The target is a DUF2653 family protein from the Bacillus subtilis group.

Target sequence: MRLLLNEQEVINGICVGTAKRYIEEPENVDVDSVTYSRSEGFTAKASCNGTFGLMELVTQREIEEGIKQFLHDYHCFRPDLIELELKFHKKDGVFAEVSVNE

Starting antibody Fv, with VH and VL each numbered sequentially: VH: EVQLVESGGALVQPGRSLRLSCAASGFDLDDYNEHWVRQAPGKGLEWVSGIDETRGKKGYADSVKGRFTISRDNAKNSLYLQVNSLRAEDTALYYCVKFFVLLSPEYGEPIYLVYWGQGTLVTVSS VL: DIVMTQFPLSLPVTPGEPASISCRSSQSLQPNDLYSLLDWYLQKPGQSPQLLIYLASNRASGVPDRFSGSGSGTDFTLKISRVEAEDVGVYYCMQPRYGWTFGQGTRLEIK

Backbone model:
Amino acid sequence: MRLLLNEQEVINGICVGTAKRYIEEPENVDVDSVTYSRSEGFTAKASCNGTFGLMELVTQREIEEGIKQFLHDYHCFRPDLIELELKFHKKDGVFAEVSVNE
Amino acid sequence: EVQLVESGGALVQPGRSLRLSCAASGFDLDDYNEHWVRQAPGKGLEWVSGIDETRGKKGYADSVKGRFTISRDNAKNSLYLQVNSLRAEDTALYYCVKFFVLLSPEYGEPIYLVYWGQGTLVTVSS
Amino acid sequence: DIVMTQFPLSLPVTPGEPASISCRSSQSLQPNDLYSLLDWYLQKPGQSPQLLIYLASNRASGVPDRFSGSGSGTDFTLKISRVEAEDVGVYYCMQPRYGWTFGQGTRLEIK
């Protein structure tokens, strides 16, 4: 099975992963943006509601784990069967190509 | 060089209002959260209010909720605290604080920046 | 609301001797395995507070290595290995996670 996740769905994955790391609910996580650099790959900044000035740098590995957790929690996919590739387009933002191996 | 300058503190009667200001300069990041912290004479530090302008969030201590309003003017690079219905217990030195923290669990060391102004004195007396 | 409790509130110390200040929070300040969201501030007489220790154990820039912080979860300690005259002031613990909360302060004095 192949899926394409748009920027908001990538952000939802970041929210799920960050919430799990900080023992929070996903709806309490704000994501500023997802950026790309040659040296760090894809990264994001995330913060929890009610924390003033406290942000986490979310690494590409953490973004990918969050997407897998999101797909598991909301779409019942097994994370160990998921392969994904993050991509970026200037006008469309970040997206993920997802393959579910059976 | 970074600088925070508070102003607007005065001697006022109970029930009056003031507007405290904090002008910021020299900061190269624009993602700081901003706070007001007060200290009554001879007493400890008390958080009053915070604003996360980027995410549109404000917070207030219970002791000031409904009477104080925090706001920001990005064009003037200034933080404000409107202090209404002043009481004797609001007498304090009011500090402006800029705060930025970026945690990095997997890479590098966290970024942890905090800057305090020198304070502006509010005295509420009959 | 989080309550931050410091002990002792008054700490007279002979110069050259160690000092220890405790801070306890009513809730865990450790959201993950790496960080405890607990800062220590020093307010010297007549000055604004200055950051001394961040994230429980990291010294801020320019802070001498005689200052150290430790603890996790709900219990934290600030230690000064050898107190000097310039260390006089009030020490505050602070949590920044759920709004800001300061401890009551510990006044360190030379006796």
């Amino acid at each position: 099975m192949r899926l394409l996740l748009n920027e908001q769905e990538v952000i939802n994955g970041i929210c799920v992963g960050t919430a799990k790391r900080y023992i929070e609910e996903p709806e309490n996580v704000d994501v500023d943006s997802v950026t790309y650099s040659r040296s760090e790959g894809f990264t994001a900044k995330a913060s929890c509601n009610g924390t003033f000035g406290l942000m986490e740098l979310v690494t590409q590995r953490e973004i990918e784990e969050g997407i897998k957790q999101f797909l598991h929690d909301y779409h019942c996919f097994r994370p160990d069967l998921i392969e994904l590739e993050l991509k970026f387009h200037k006008k469309d933002g970040v997206f993920a190509e997802v393959s579910v191996n059976e | 060089e970074v600088q925070l300058v508070e102003s607007g503190g005065a001697l006022v009667q109970p029930g009056r209002s003031l507007r405290l200001s904090c002008a910021a300069s020299g900061f190269d990041l624009d993602d700081y959260n901003e706070h007001w912290v007060r200290q009554a004479p001879g007493k400890g530090l008390e958080w009053v209010s915070g604003i996360d302008e980027t995410r549109g969030k404000k917070g207030y201590a219970d002791s000031v909720k409904g009477r104080f309003t925090i706001s920001r003017d990005n064009a003037k690079n200034s933080l404000y605290l409107q202090v209404n219905s002043l009481r004797a217990e609001d007498t304090a030195l009011y500090y402006c604080v800029k705060f930025f923290v970026l945690l990095s669990p997997e890479y590098g060391e966290p970024i942890y920046l905090v800057y305090w102004g020198q304070g502006t004195l509010v005295t509420v007396s009959s | 609301d989080i309550v931050m409790t410091q002990f002792p509130l008054s700490l007279p110390v002979t110069p050259g001797e160690p000092a220890s200040i405790s801070c306890r929070s009513s809730q865990s300040l450790q959201p993950n395995d790496l960080y405890s969201l607990l800062d220590w501030y020093l307010q010297k007489p007549g000055q604004s507070p200055q950051l001394l220790i961040y994230l429980a154990s990291n010294r801020a820039s320019g802070v001498p290595d005689r200052f150290s912080g430790s603890g996790s979860g709900t219990d934290f300690t600030l230690k000064i290995s050898r107190v000097e005259a310039e260390d006089v002031g009030v020490y505050y613990c602070m949590q920044p996670r759920y709004g800001w909360t300061f401890g009551q302060g510990t006044r360190l004095e030379i006796k």

All structures and binding effects described here are computed, and none has been measured.

The first variant carries VH L103I. In the starting design, this CDR-H3 leucine rests against target Y22 while its backbone hydrogen-bonds to target M55 and L57. The predicted effect on binding is detrimental. Isoleucine keeps the backbone bonds but loses Y22, which gains a hydrogen bond from VL Y35. Branching closer to the backbone probably suits this spot less well, and the starting design remains the running best.

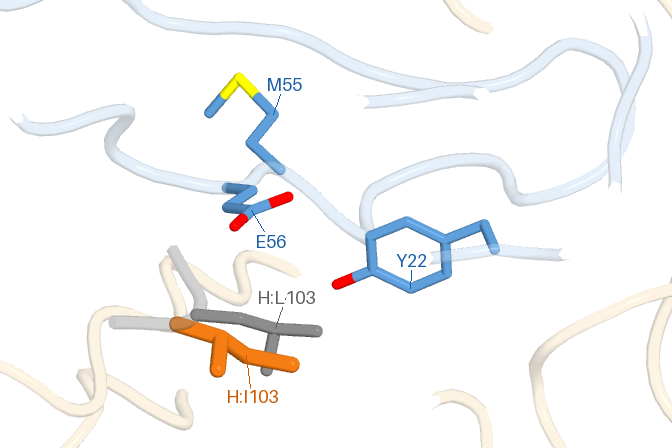
VH L103I beside target Y22, M55 and E56, with the old side chain gray, the new one orange and target residues blue. Only one of the repeated predictions is pictured each time, with dashes for its possible hydrogen bonds; the description keeps to bonds found in a majority of the models.

The next variant combines VH F100L, VL P96I and VL Y98K. The phenylalanine lies against target M55, the proline meets target L54, and the tyrosine grazes target E24 and G50. This variant is predicted to bind about as well as the running best. Leucine only brushes M55, lysine finds no stable partner, and isoleucine still meets L54, now joined by VL L37. Small losses and gains may cancel, and the swaps are not kept.

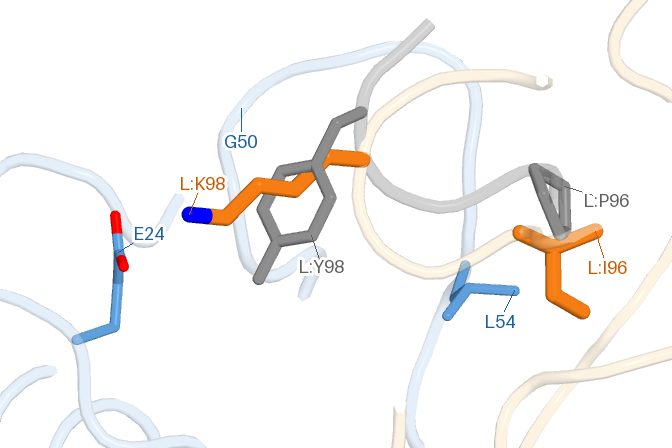
VL P96I and Y98K with target E24, G50 and L54.

VH R55G, VL R97G and VL G99Y come together. VH R55 touches target D30 and forms a salt bridge with target D32, while in CDR-L3, R97 and G99 hydrogen-bond to the backbones of target Y22 and G50, respectively. In short, binding is likely worse. The variant has no reliable modelled pose. Losing two arginines could be costly, as could crowding a glycine site with a ring, but these effects cannot be separated.

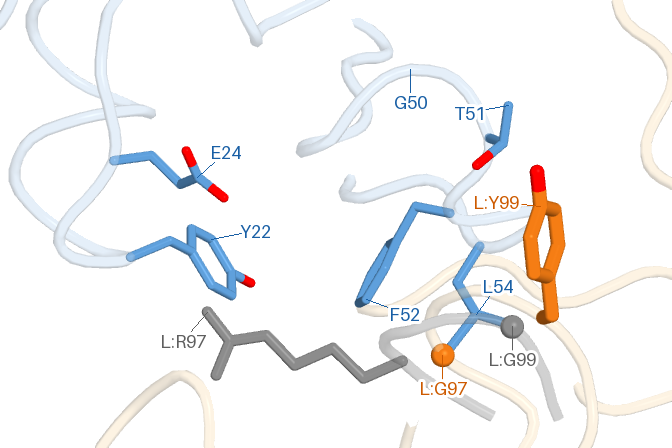
VL R97G and G99Y near target Y22, E24, G50, T51, F52 and L54.

Another variant brings VH T54I and K57R in CDR-H2 and VH P105F in CDR-H3. The threonine has no steady contact, the lysine pairs with target D30 and hydrogen-bonds to target N49, and the proline sits against target E56. These swaps are predicted to make the binder more potent than the running best. Isoleucine reaches target D32 and M55, arginine keeps the D30 salt bridge while bonding to target S47, and phenylalanine lies against target R21. Added nonpolar contact is a plausible reason, although no single swap can be credited. All three are carried forward.

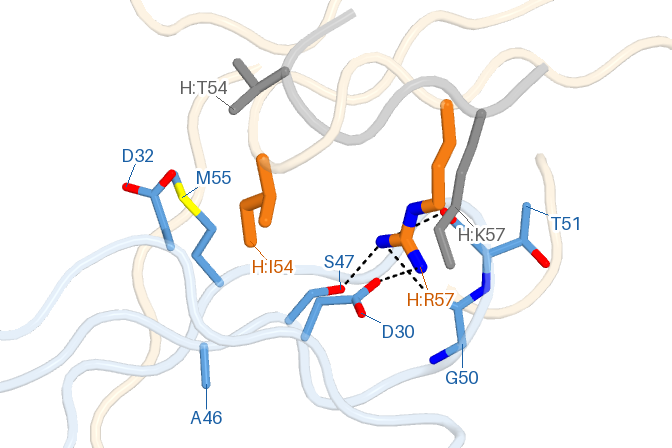
VH T54I and K57R among target D30, D32, A46, S47, G50, T51 and M55.

VH I54L exchanges the new isoleucine, which touches target D32 and M55, for its isomer. Computed affinity holds steady. Leucine retains D32 but not M55, suggesting that this position tolerates some variation in aliphatic shape. Isoleucine stays in the running best.

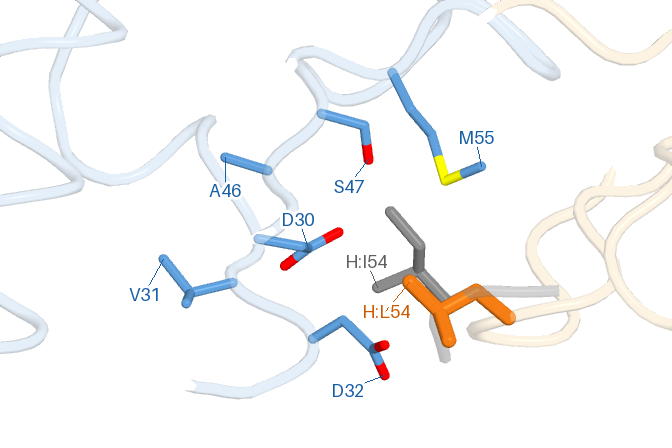
VH I54L with target D30, V31, D32, A46, S47 and M55.

VH E106D is combined with VL N32K and VL P96G. The glutamate hydrogen-bonds to target T59 and forms a salt bridge with target R61, close to the like-charged target E62. The asparagine skims target R21, and the proline contacts target L54. The predicted effect is strongly detrimental, and no dependable pose emerges. A shorter acid might fall short of R61, lysine might repel R21, and glycine would offer L54 no side chain, but each explanation is conjecture.

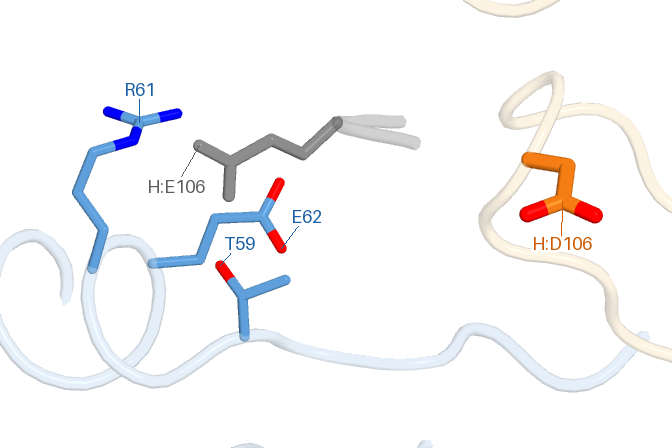
VH E106D, overlaid on the pose of the running best, with target T59, R61 and E62.

The following variant contains VH L103F, VH F105W and VL N32S. Here the leucine holds target M55 and L57 through its backbone, the phenylalanine leans on target R21, and the asparagine lightly touches the same arginine. It is predicted to be a far weaker binder than the running best. Yet VH F103 keeps the backbone bonds and meets target Y22, VH W105 contacts target R21, Y22 and E56 with a hydrogen bond to the last, and serine still brushes R21. These contacts do not explain the loss, though two enlarged side chains close together could strain CDR-H3.

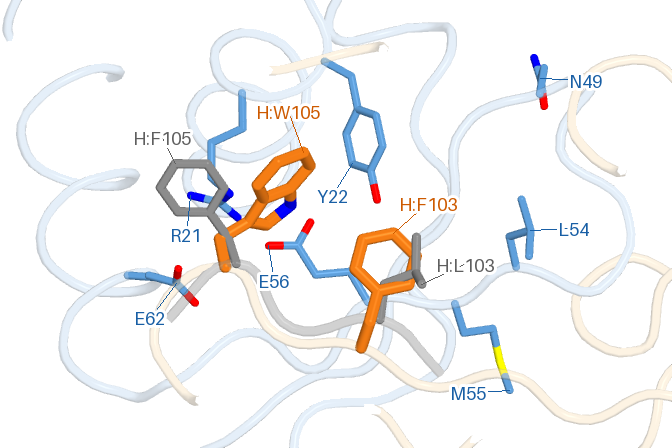
VH L103F and F105W with target R21, Y22, N49, L54, M55, E56 and E62.

VH R57K, F99L and L102F form the next variant. The arginine engages target D30 and S47, the phenylalanine covers target L54, and the leucine lies along the target strand from M55 to L57. Put briefly, binding is likely much worse. The modelled pose is too uncertain to assign contacts. Since lysine at VH 57 was compatible with the starting pose, suspicion falls more on the reshaped hydrophobic face of CDR-H3, although no swap is isolated.

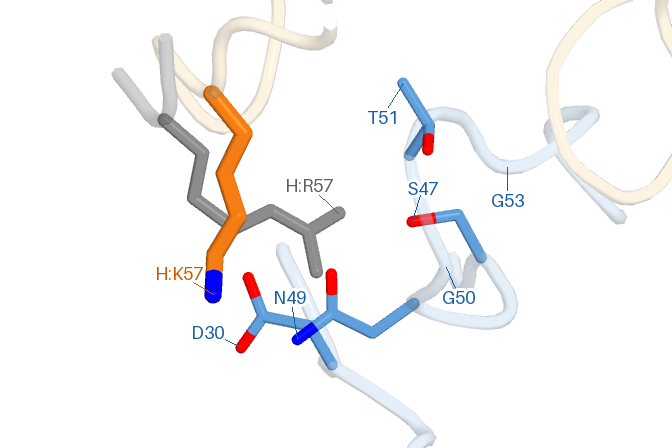
VH R57K near target D30, S47, N49, G50, T51 and G53.

VH D52E, VH R55K and VL P96K alter an aspartate that grazes target F52, an arginine resting on target D30 and the proline against target L54. The combination is expected to bind less potently than the running best. Both lysines keep their predecessors' contacts, and glutamate presses on F52 while approaching D30. Repulsion between the two acids may contribute, as may placing a charge beside the nonpolar L54.

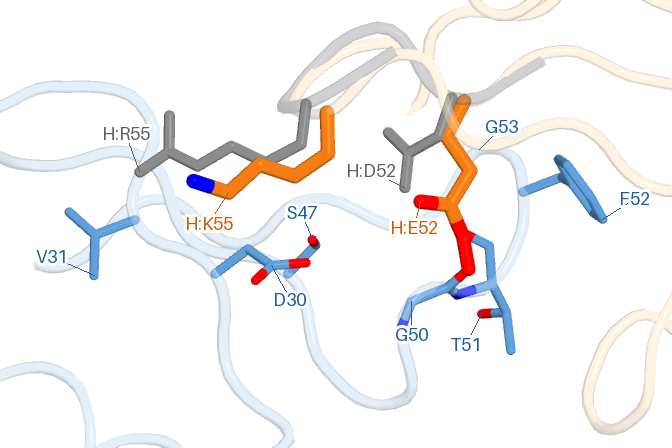
VH D52E and R55K with target D30, V31, S47, G50, T51, F52 and G53.

VL P31D replaces a CDR-L1 proline that sits against target Y22. For this variant, predicted affinity declines. Aspartate still touches Y22, but a carboxylate is probably a poorer partner for an aromatic face than the proline ring, and it restrains the loop less.

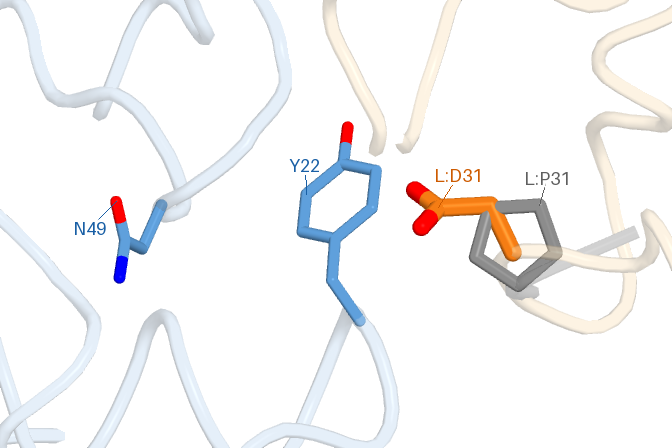
VL P31D beside target Y22 and N49.

VH E106V changes, on its own, the glutamate that bonds to target T59 and R61 near target E62. The modelled effect on binding is unfavorable. Valine touches T59 and E62 but forms neither the hydrogen bond nor the salt bridge. Those interactions appear to outweigh any repulsion from E62, so glutamate stays.

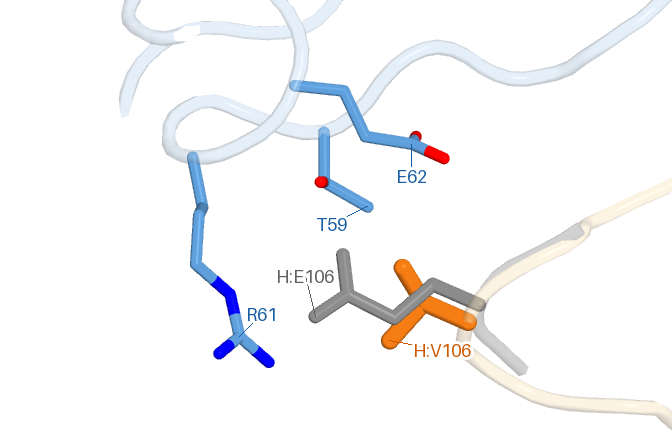
VH E106V with target T59, R61 and E62.

VH E53V concerns a CDR-H2 glutamate with no consistent target contact. This variant is a stronger predicted binder than the running best. Valine itself only grazes target M55, while neighboring VH I54 gains contact with target D30. The benefit may be indirect, arising from a better-seated loop or from less negative charge near target D30 and D32. The swap joins the running best.

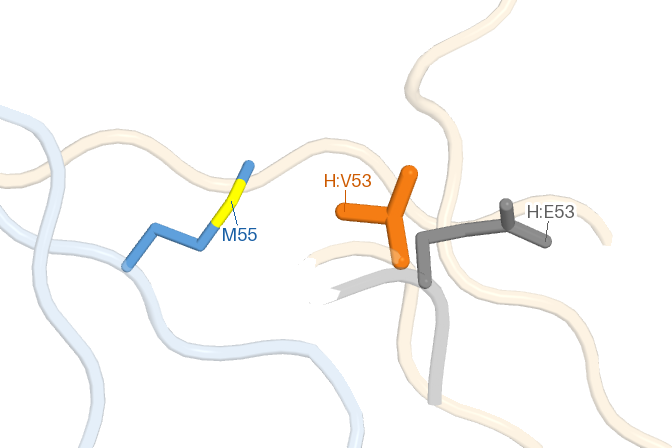
VH E53V near target M55.

VL N32D places an acid where asparagine now hydrogen-bonds to the backbone of target R21. The likely result is no change in binding. Aspartate forms a salt bridge with R21 instead, and VH L103 picks up target E56. One polar interaction seems to replace another of similar value, and asparagine is retained.

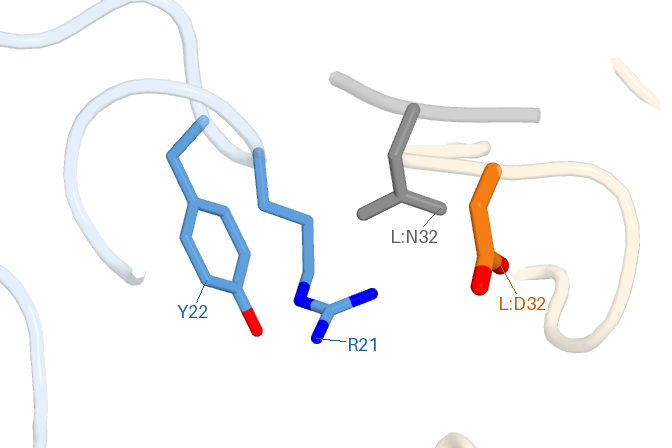
VL N32D beside target R21 and Y22.

VH G50K, I54R and L102T are made together. The glycine lies just within reach of target F52, the isoleucine contacts target D30 and M55, and the leucine spans target M55, E56 and L57. The swaps are predicted to leave the binder far less potent than the running best. Arginine gains a salt bridge with target D32, but lysine merely skims target T51 and threonine keeps only L57. VH N33 and H35 also lose their hold on target F52. The new ion pair seemingly cannot offset the lost packing.

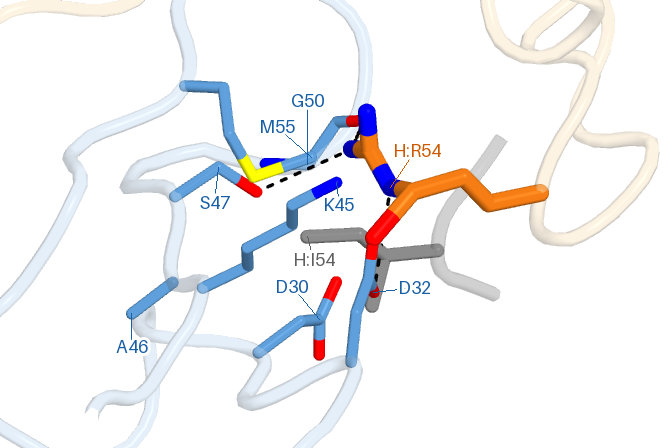
VH I54R among target D30, D32, K45, A46, S47, G50 and M55.

VL P31A returns to the proline against target Y22, this time with a small, uncharged replacement. Computed affinity falls. Alanine makes only glancing contact with target R21, Y22 and I23, though VH R57 gains a hydrogen bond to target N49. Since both alanine and aspartate fare worse, the shape or rigidity of proline probably matters, beyond its lack of charge.

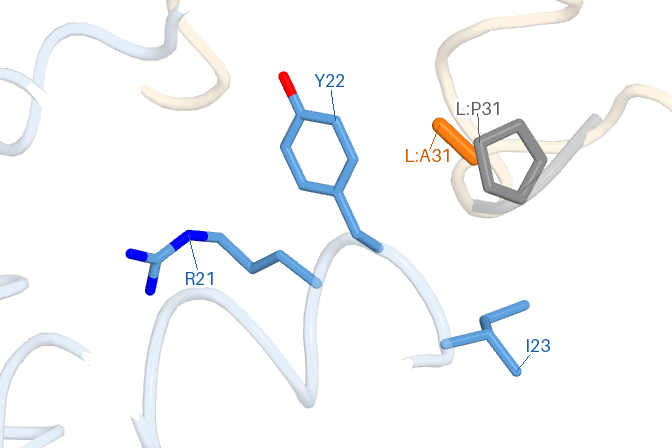
VL P31A with target R21, Y22 and I23.

VH D52Q replaces an aspartate that now rests on target F52, close to the like-charged target D30. The predicted effect on binding is favorable. Glutamine hydrogen-bonds to D30, while VH N33 gains a bond to the backbone of target G53 and VH I54 reaches target V31. Turning a repulsion into a hydrogen bond is the likely reason, consistent with the poorer showing of the variant containing the similarly sized but charged glutamate. The swap is carried forward.

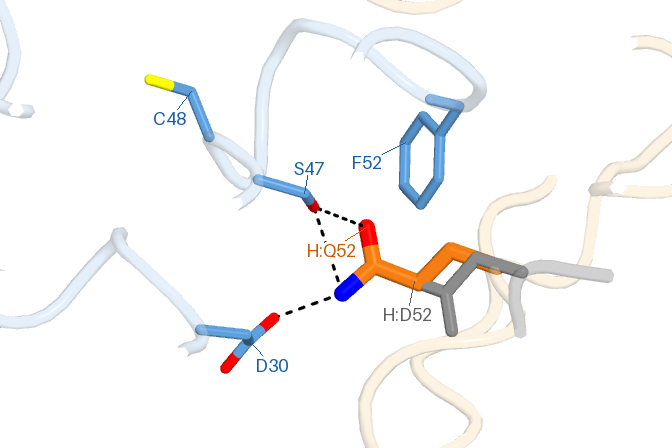
VH D52Q with target D30, S47, C48 and F52.

VL Y98R replaces the CDR-L3 tyrosine that brushes target E24 and G50. In predicted binding, this variant is essentially no different from the running best. Arginine forms a salt bridge with E24, but such a pair may gain little in competition with water. Tyrosine is kept.

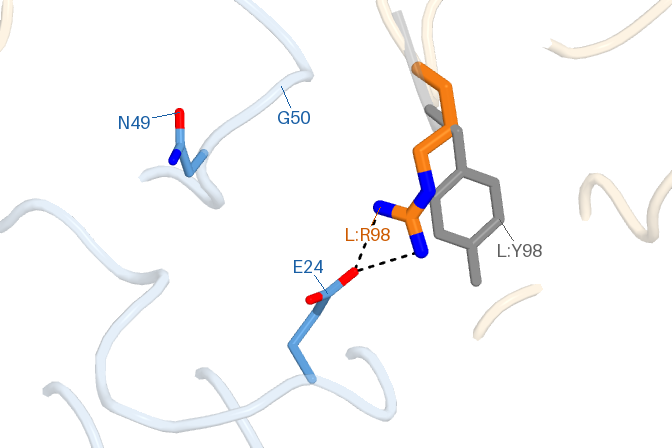
VL Y98R near target E24, N49 and G50.

The best design overall therefore carries VH D52Q, E53V, T54I, K57R and P105F, with VL unchanged. It is predicted to bind far better than the starting design, with a confidently modelled interface.

Final sequence: VH: EVQLVESGGALVQPGRSLRLSCAASGFDLDDYNEHWVRQAPGKGLEWVSGIQVIRGRKGYADSVKGRFTISRDNAKNSLYLQVNSLRAEDTALYYCVKFFVLLSFEYGEPIYLVYWGQGTLVTVSS VL: DIVMTQFPLSLPVTPGEPASISCRSSQSLQPNDLYSLLDWYLQKPGQSPQLLIYLASNRASGVPDRFSGSGSGTDFTLKISRVEAEDVGVYYCMQPRYGWTFGQGTRLEIK

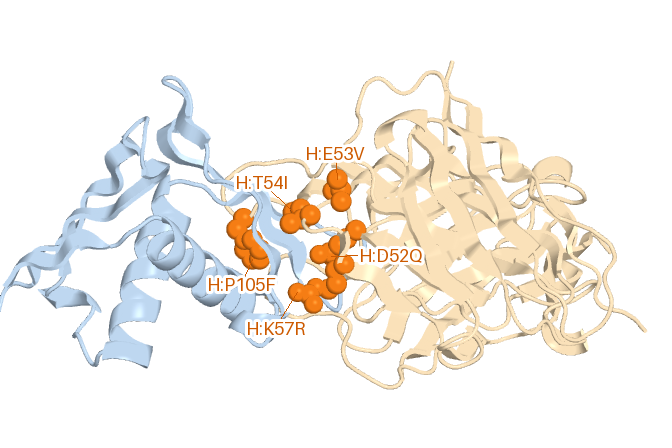
The final complex, with the target pale blue, the binder pale orange and side chains that differ from the start as orange spheres.

Against this target, the predictions favor a CDR-H3 that pairs its backbone with target M55 and L57 through VH V101 and L103, while VH F99 to L102 lay hydrophobic side chains over target G53 to L57. Leucine is preferred to isoleucine at VH 103. Target R21 and Y22 take ring contacts, from VH F105 on both and VL P31 on the tyrosine, and target T59 and R61 favor glutamate at VH 106. VL R97, G99 and W100 add hydrogen bonds to the target backbone.

Around target D30, the predictions favor a neutral hydrogen-bonding side chain at VH 52, aliphatic residues at VH 53 and 54, and positive partners such as the arginines at VH 55 and 57. They disfavor acids at VH 52 and 53, loss of the proline at VL 31 and, less certainly because the swaps came in groups, bulkier CDR-H3 residues or a long side chain at VH 50, beside target F52. New salt bridges to target R21 or E24 bring no predicted gain.